Biochemist: The target is a DUF7662 domain-containing protein, with this sequence: MGYSKYFPIEHYLNQITVTLTYAEIEEILGFELPPTAYKREQWWENNTANHPQAKSWLNAGWKVARVELGKSVTFEQNRV

The starting binder is this nanobody: QVQLVETGGGLVQPGGSLRLSCTASGFTSKYDHSNWVRQAPGKGLEWLSGISSDGSSTSYADSVKGRFTISRDNAKNTLYLQMNSLQPDDTAVYFCARVLFYARTGLLVLLTYWGQGTQVTVSS

Modelled complex:
Amino acid sequence: MGYSKYFPIEHYLNQITVTLTYAEIEEILGFELPPTAYKREQWWENNTANHPQAKSWLNAGWKVARVELGKSVTFEQNRV
Amino acid sequence: QVQLVETGGGLVQPGGSLRLSCTASGFTSKYDHSNWVRQAPGKGLEWLSGISSDGSSTSYADSVKGRFTISRDNAKNTLYLQMNSLQPDDTAVYFCARVLFYARTGLLVLLTYWGQGTQVTVSS
Repeated sequence: MGYSKYFPIEHYLNQITVTLTYAEIEEILGFELPPTAYKREQWWENNTANHPQAKSWLNAGWKVARVELGKSVTFEQNRV
Repeated sequence: QVQLVETGGGLVQPGGSLRLSCTASGFTSKYDHSNWVRQAPGKGLEWLSGISSDGSSTSYADSVKGRFTISRDNAKNTLYLQMNSLQPDDTAVYFCARVLFYARTGLLVLLTYWGQGTQVTVSS
């Protein structure tokens, strides 16, 4: 995104969301998620202090928006 | 180098149709969740539609549901947006935004690539 004289209007930008199943995530990673990822929504928290795995999506500008345990994870990107 | 090229924009009369294409090159990820987004004059970005990597799951914003159809042809690495019943307030620059997923050092990485946009103008 370049500079625009309409910059204040652009700050109302929408988020992109993406939902991946646990199966898709594990296929991408090449290994199974740990049992806590299946048992506790807290494993998916957007906090690197207690959840170092969150670095993977947070460093790319994504955050977990919603989790359906054992089924799917919805990520959102709010970079604008 | 990932490159996204949108085509198919133009001037169309109200009630008309256009088909947008977004062809990607330079990436090898199997996992590519793709989206169409637009920006009307003087407004922010509006998400319109998304499609899963294999095309099995689609979603639409209420403003375009029933009029726009997202699809993909993975053999051609191309994303489509069929736009029907176009009205003047559909006038905007339309962007494809493709989210690639891969593993790096045991971590899931998500990268978004944006095209340059294609102008759609709906006017008498």

Which site are we looking at?

Structural biologist: A largely hydrophobic target surface, where strand residues V18, L20, W62 and F75 meet helix residues I25, I28 and L29, with acidic E24 and E27 nearby. Numbering runs sequentially along each chain, without an antibody scheme. All structures and outcomes here are computed rather than measured.

Biochemist: With H33Y in the binder's CDR1 and L110M in its CDR3, is binding tightened or loosened?

Structural biologist: Seemingly neither, going by the prediction. Neither design has a reliable pose, so there are no contacts to compare. The starting sequence remains our baseline, the best design so far.

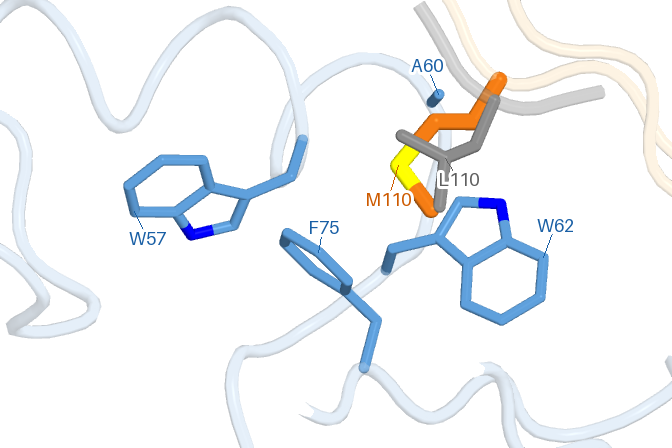
L110M is shown with the old side chain gray, the new one orange, and target W57, A60, W62 and F75 blue. Dashes in these pictures mark polar contacts in a single prediction; only those that persist from model to model count as bonds in the text.

Biochemist: Should Y31N with L108V be considered a downgrade?

Structural biologist: Yes, a predicted downgrade. Both side chains shrink, but without a trustworthy pose, contacts cannot explain it.

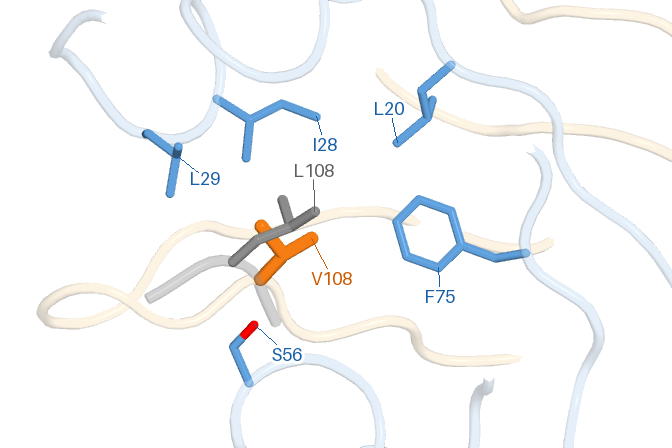
L108V is shown with target L20, I28, L29 and F75.

Biochemist: Characterise the effect of V109E and L110H, both in CDR3.

Structural biologist: Unfavourable: modelled binding suffers. Two hydrophobic residues become polar, though the binder's placement stays uncertain, and so does the cause.

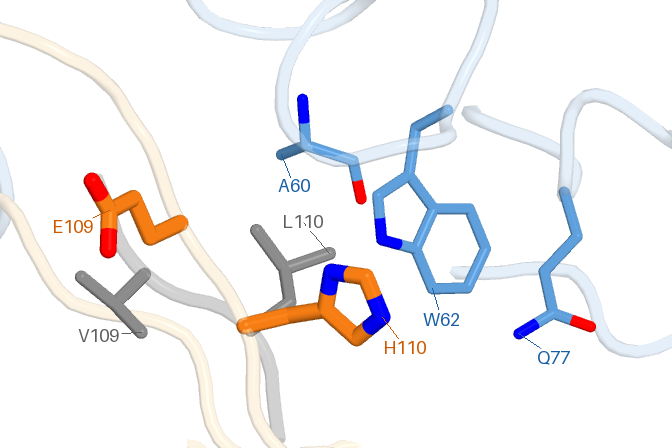
L110H and V109E appear with target A60, W62 and Q77, the old binder laid onto the new pose.

Biochemist: Does Y31F with G106A do anything to binding at all?

Structural biologist: Not really, it's computed to be neutral. Removing a hydroxyl from CDR1 and adding a methyl to CDR3 leaves the pose unresolved.

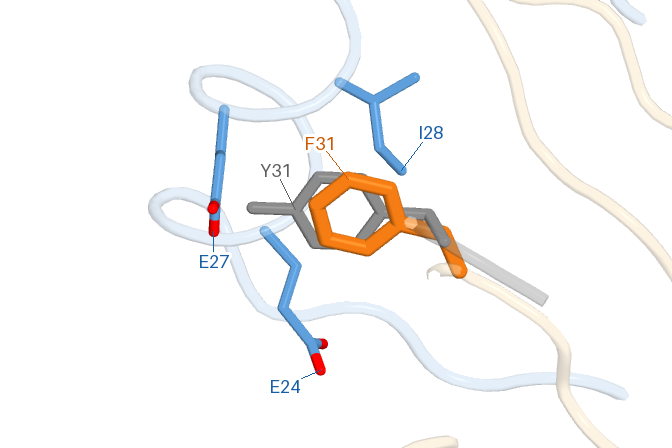
Y31F is shown with target E24, E27 and I28.

Biochemist: Is the binder improved by A103L?

Structural biologist: It appears not; predicted binding worsens. This CDR3 position may have little room, but there is no dependable pose to confirm that.

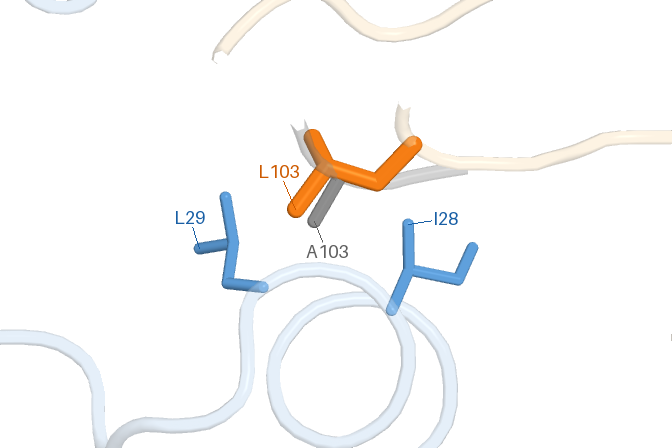
A103L is shown with target I28 and L29.

Biochemist: Do V99I and L107F reduce affinity?

Structural biologist: No, predicted affinity seems steady. Enlarging these two hydrophobic CDR3 residues fails to settle the pose, and the baseline is still the starting sequence.

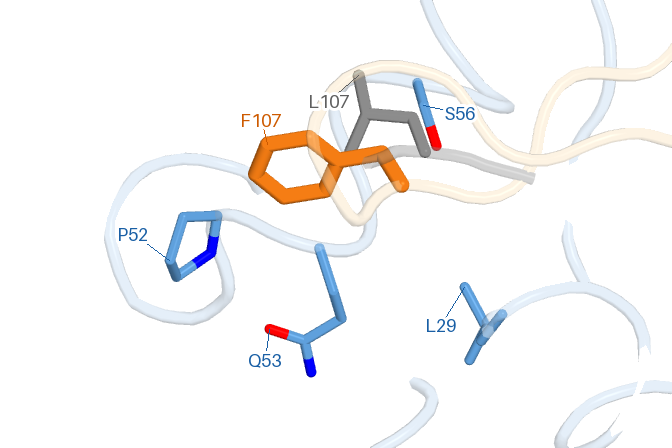
L107F appears with target L29, P52, Q53 and S56.

Biochemist: With S52N in CDR2 and L107G in CDR3, is binding tightened or loosened?

Structural biologist: Tightened, by the look of the prediction, and both substitutions enter the baseline. A credible pose emerges, in which binder N52 makes no consistent contact and G107 only grazes target L29 and S56. Glycine may remove an obstruction or let the loop bend into place, but this trial cannot divide the credit.

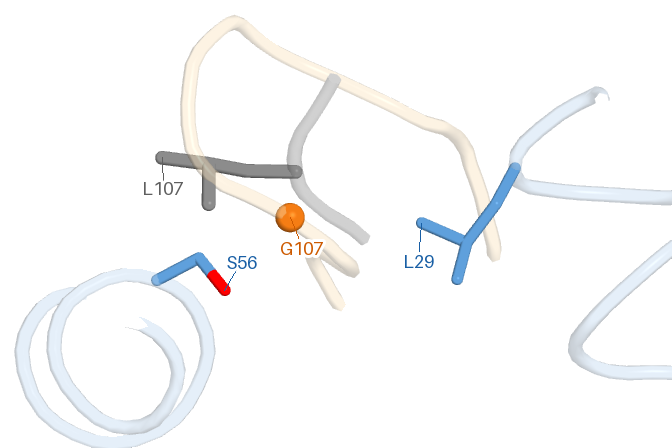
L107G is shown with target L29 and S56.

Biochemist: Is L110Q with T112H a downgrade from that baseline?

Structural biologist: Yes, a large predicted downgrade. In the baseline, binder L110 rests against target W62 and F75 and has a backbone hydrogen bond to W62, while binder T112 hydrogen-bonds to target Q77. The variant has no reliable pose. Polar glutamine probably suits that aromatic surface poorly, though losing the threonine could also matter.

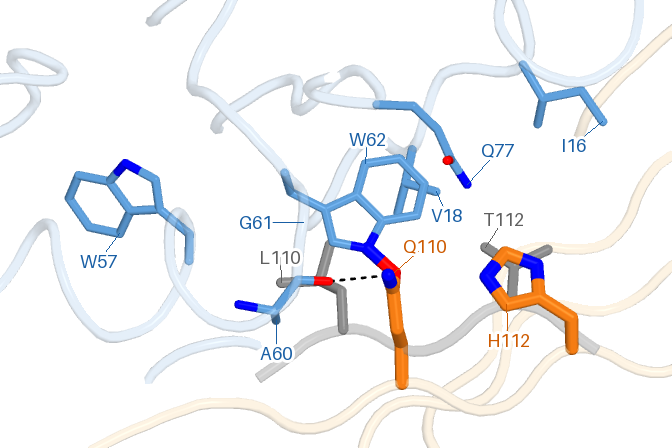
L110Q and T112H appear with target residues including V18, W62 and Q77.

Biochemist: How would you characterise Y31F with G107N?

Structural biologist: Neutral: modelled binding is essentially unaltered, so the baseline stands. Binder Y31 lies against target E24, E27 and I28 and hydrogen-bonds to E27. Phenylalanine keeps only the packing with E27 and I28, suggesting the hydroxyl is dispensable. Binder N107, like the glycine, skims target L29 and S56, and also brushes Q53.

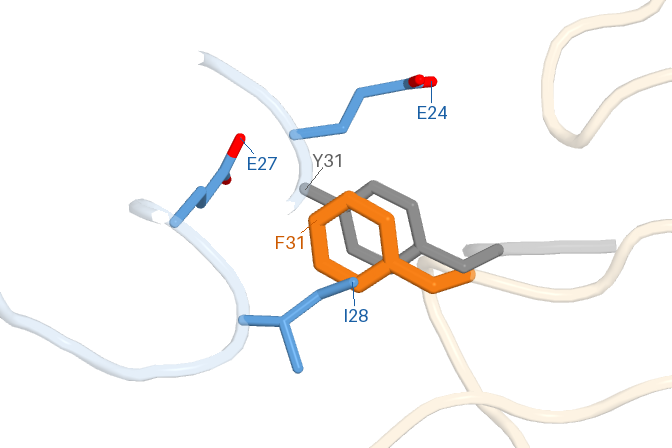
Y31F appears with target E24, E27 and I28.

Biochemist: Do H33W and L108W do anything to binding?

Structural biologist: Yes, they are predicted to weaken it greatly. Binder H33 ordinarily contacts target V18, while binder L108 nestles against target I28 and F75, with backbone hydrogen bonds to S56 and W57. With two tryptophans the pose becomes uncertain, plausibly because one or both are too bulky.

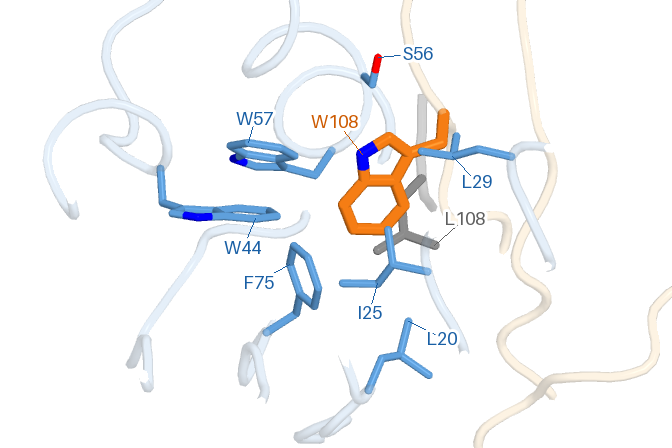
L108W is shown with target residues including I25, L29, W57 and F75.

Biochemist: Is the binder improved by H33Y alone?

Structural biologist: It appears not; computed binding worsens. The pose that held the histidine against target V18 is no longer dependable, so the larger ring may fit badly. The earlier neutral trial containing H33Y had no settled pose to disturb.

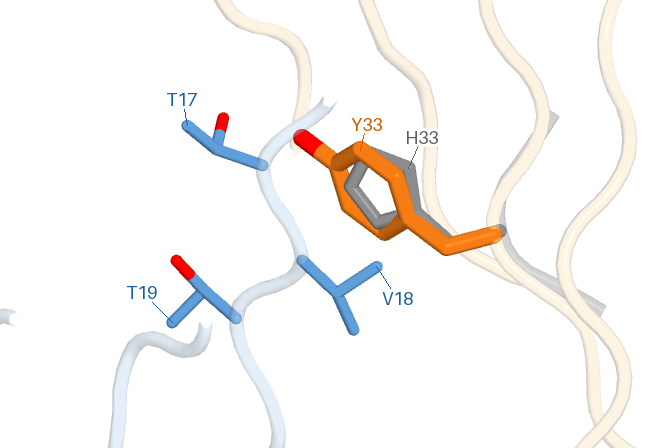
H33Y is shown with target T17, V18 and T19.

Biochemist: Does F101I, in CDR3, reduce affinity?

Structural biologist: No, predicted affinity rises sharply, and F101I joins the baseline. The phenylalanine contacts target V18, L20 and I28; isoleucine keeps V18 and I28. Elsewhere, binder L108 gains target I25, and framework W47 gains target N14 and I16. My inference is that a smaller, still hydrophobic side chain lets the surrounding interface seat better.

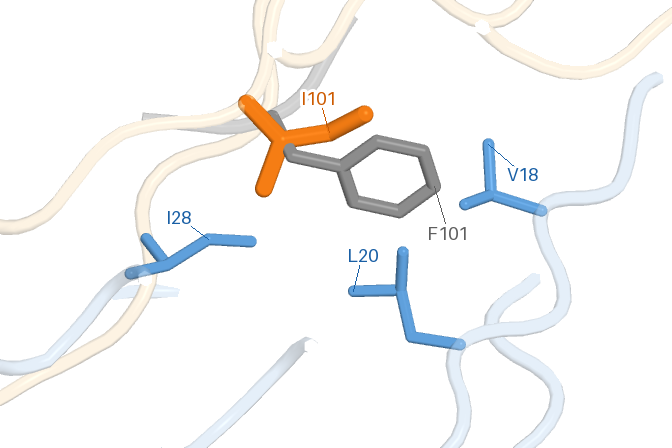
F101I is shown with target V18, L20 and I28.

Biochemist: With H33Y and L108Y, is binding tightened or loosened?

Structural biologist: Greatly loosened, according to the prediction. In the baseline, binder H33 meets target V18 and L20, and binder L108 sits among target I25, I28, L29 and F75, bonded backbone to backbone with W57. The variant cannot be placed with confidence. Tyrosine may be too large and polar for the leucine's niche, but H33Y is already unfavourable alone, so the blame is uncertain.

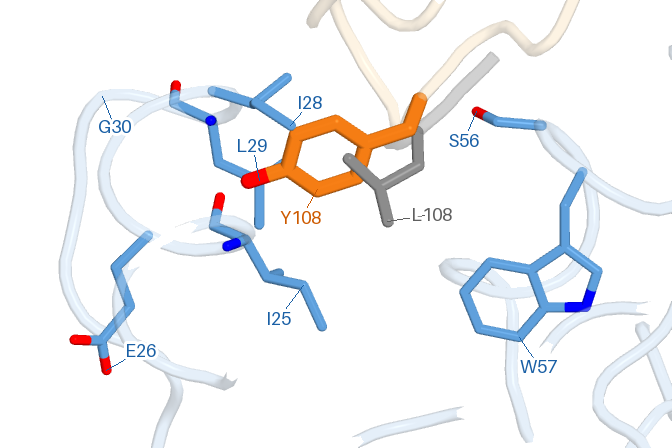
L108Y appears with target I25, I28, L29 and W57, the variant laid onto the earlier design's pose.

Biochemist: Should Y31Q with L111F count as a downgrade?

Structural biologist: Yes, a modelled downgrade. Glutamine keeps the tyrosine's contact with target I28 but loses E24 and E27, hydrogen bond included. Binder position 111 only brushes target W62 either way, and binder W47 loses target N14 and I16. Both trials with phenylalanine at 31 hold level, while those with asparagine or glutamine fall. That suggests the ring matters, although each includes another substitution.

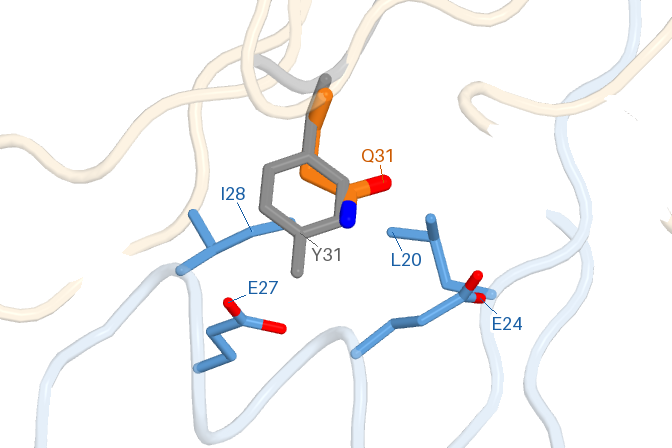
Y31Q is shown with target L20, E24, E27 and I28.

Biochemist: Characterise the effect of A103V.

Structural biologist: Unfavourable: predicted binding suffers. Alanine sits snugly against target I28 and L29, whereas valine hardly meets them. Binder L45 gains a backbone hydrogen bond with target L13, and binder I101 reaches target L20, but these evidently don't compensate. Since leucine also fares worse here, extra bulk probably pushes the loop off the helix.

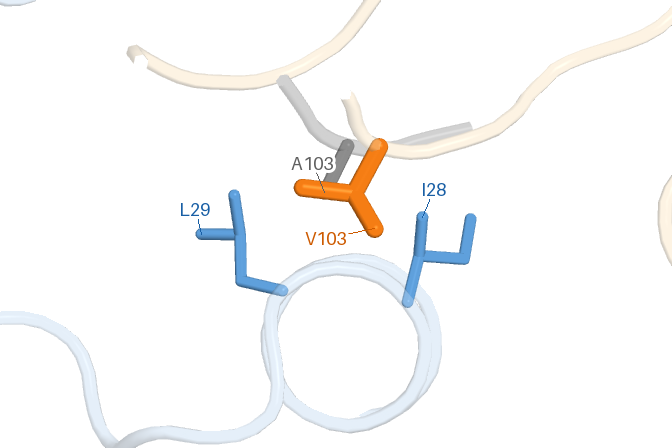
A103V is shown with target I28 and L29.

Biochemist: Do Y102L and L111E, both in CDR3, do anything to binding?

Structural biologist: Yes, they are predicted to strengthen it, and both are carried forward. Their own contacts don't explain why: binder position 102 grazes target I28 before and after, and E111 gives up the leucine's faint touch on target W62. Framework V37 and L45 now meet target L13, while binder W47 loses target N14 and I16. The binder may shift slightly, with glutamate facing solvent, but neither substitution is isolated.

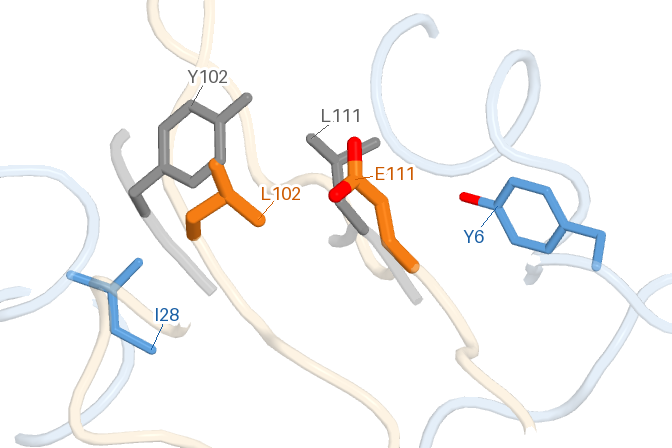
L111E and Y102L appear with target Y6 and I28.

Biochemist: Which design is best overall?

Structural biologist: The one carrying S52N, F101I, Y102L, L107G and L111E. It has a confidently modelled interface and is predicted to bind far better than the start.

Its sequence is: QVQLVETGGGLVQPGGSLRLSCTASGFTSKYDHSNWVRQAPGKGLEWLSGINSDGSSTSYADSVKGRFTISRDNAKNTLYLQMNSLQPDDTAVYFCARVLILARTGGLVLETYWGQGTQVTVSS

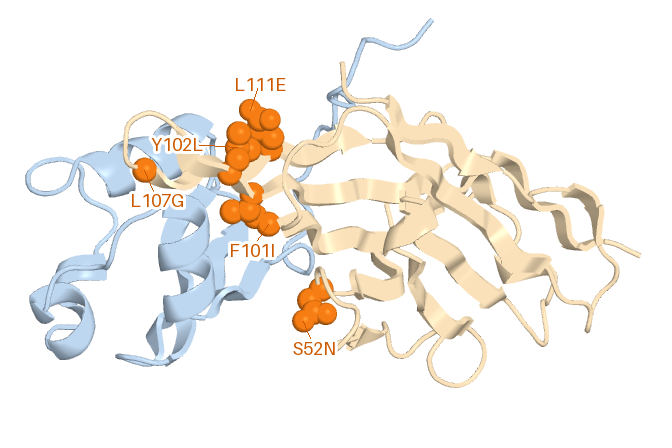
The whole final complex shows the target pale blue and the binder pale orange, with side chains that differ from the start as orange spheres.

Biochemist: So what does this target want from a binder?

Structural biologist: The predictions favour a CDR3 that presents moderately sized aliphatic side chains. Binder L108 fits among target I25, I28, L29 and F75, and binder L110 covers target V18, W62 and F75, each secured by backbone hydrogen bonding. Binder V99 and I101 extend that packing around target V18. The clearest evidence, from single substitutions, favours isoleucine over phenylalanine at 101, alanine over valine or leucine at 103, and, in CDR1, histidine over tyrosine at 33.

At the acidic edge, the predictions lean towards an aromatic residue at binder position 31, while binder K30 forms a salt bridge with target E27. The framework also takes part, though no trial varies it: binder V37 and L45 meet target L13, and binder W114 meets target F7 and I9.

Binder positions 107 and 111 make little contact and can accept polar residues. What the predictions discourage is extra bulk at 33 or 103 and, on the weaker evidence of paired substitutions, large aromatics at 108 or polar side chains at 110.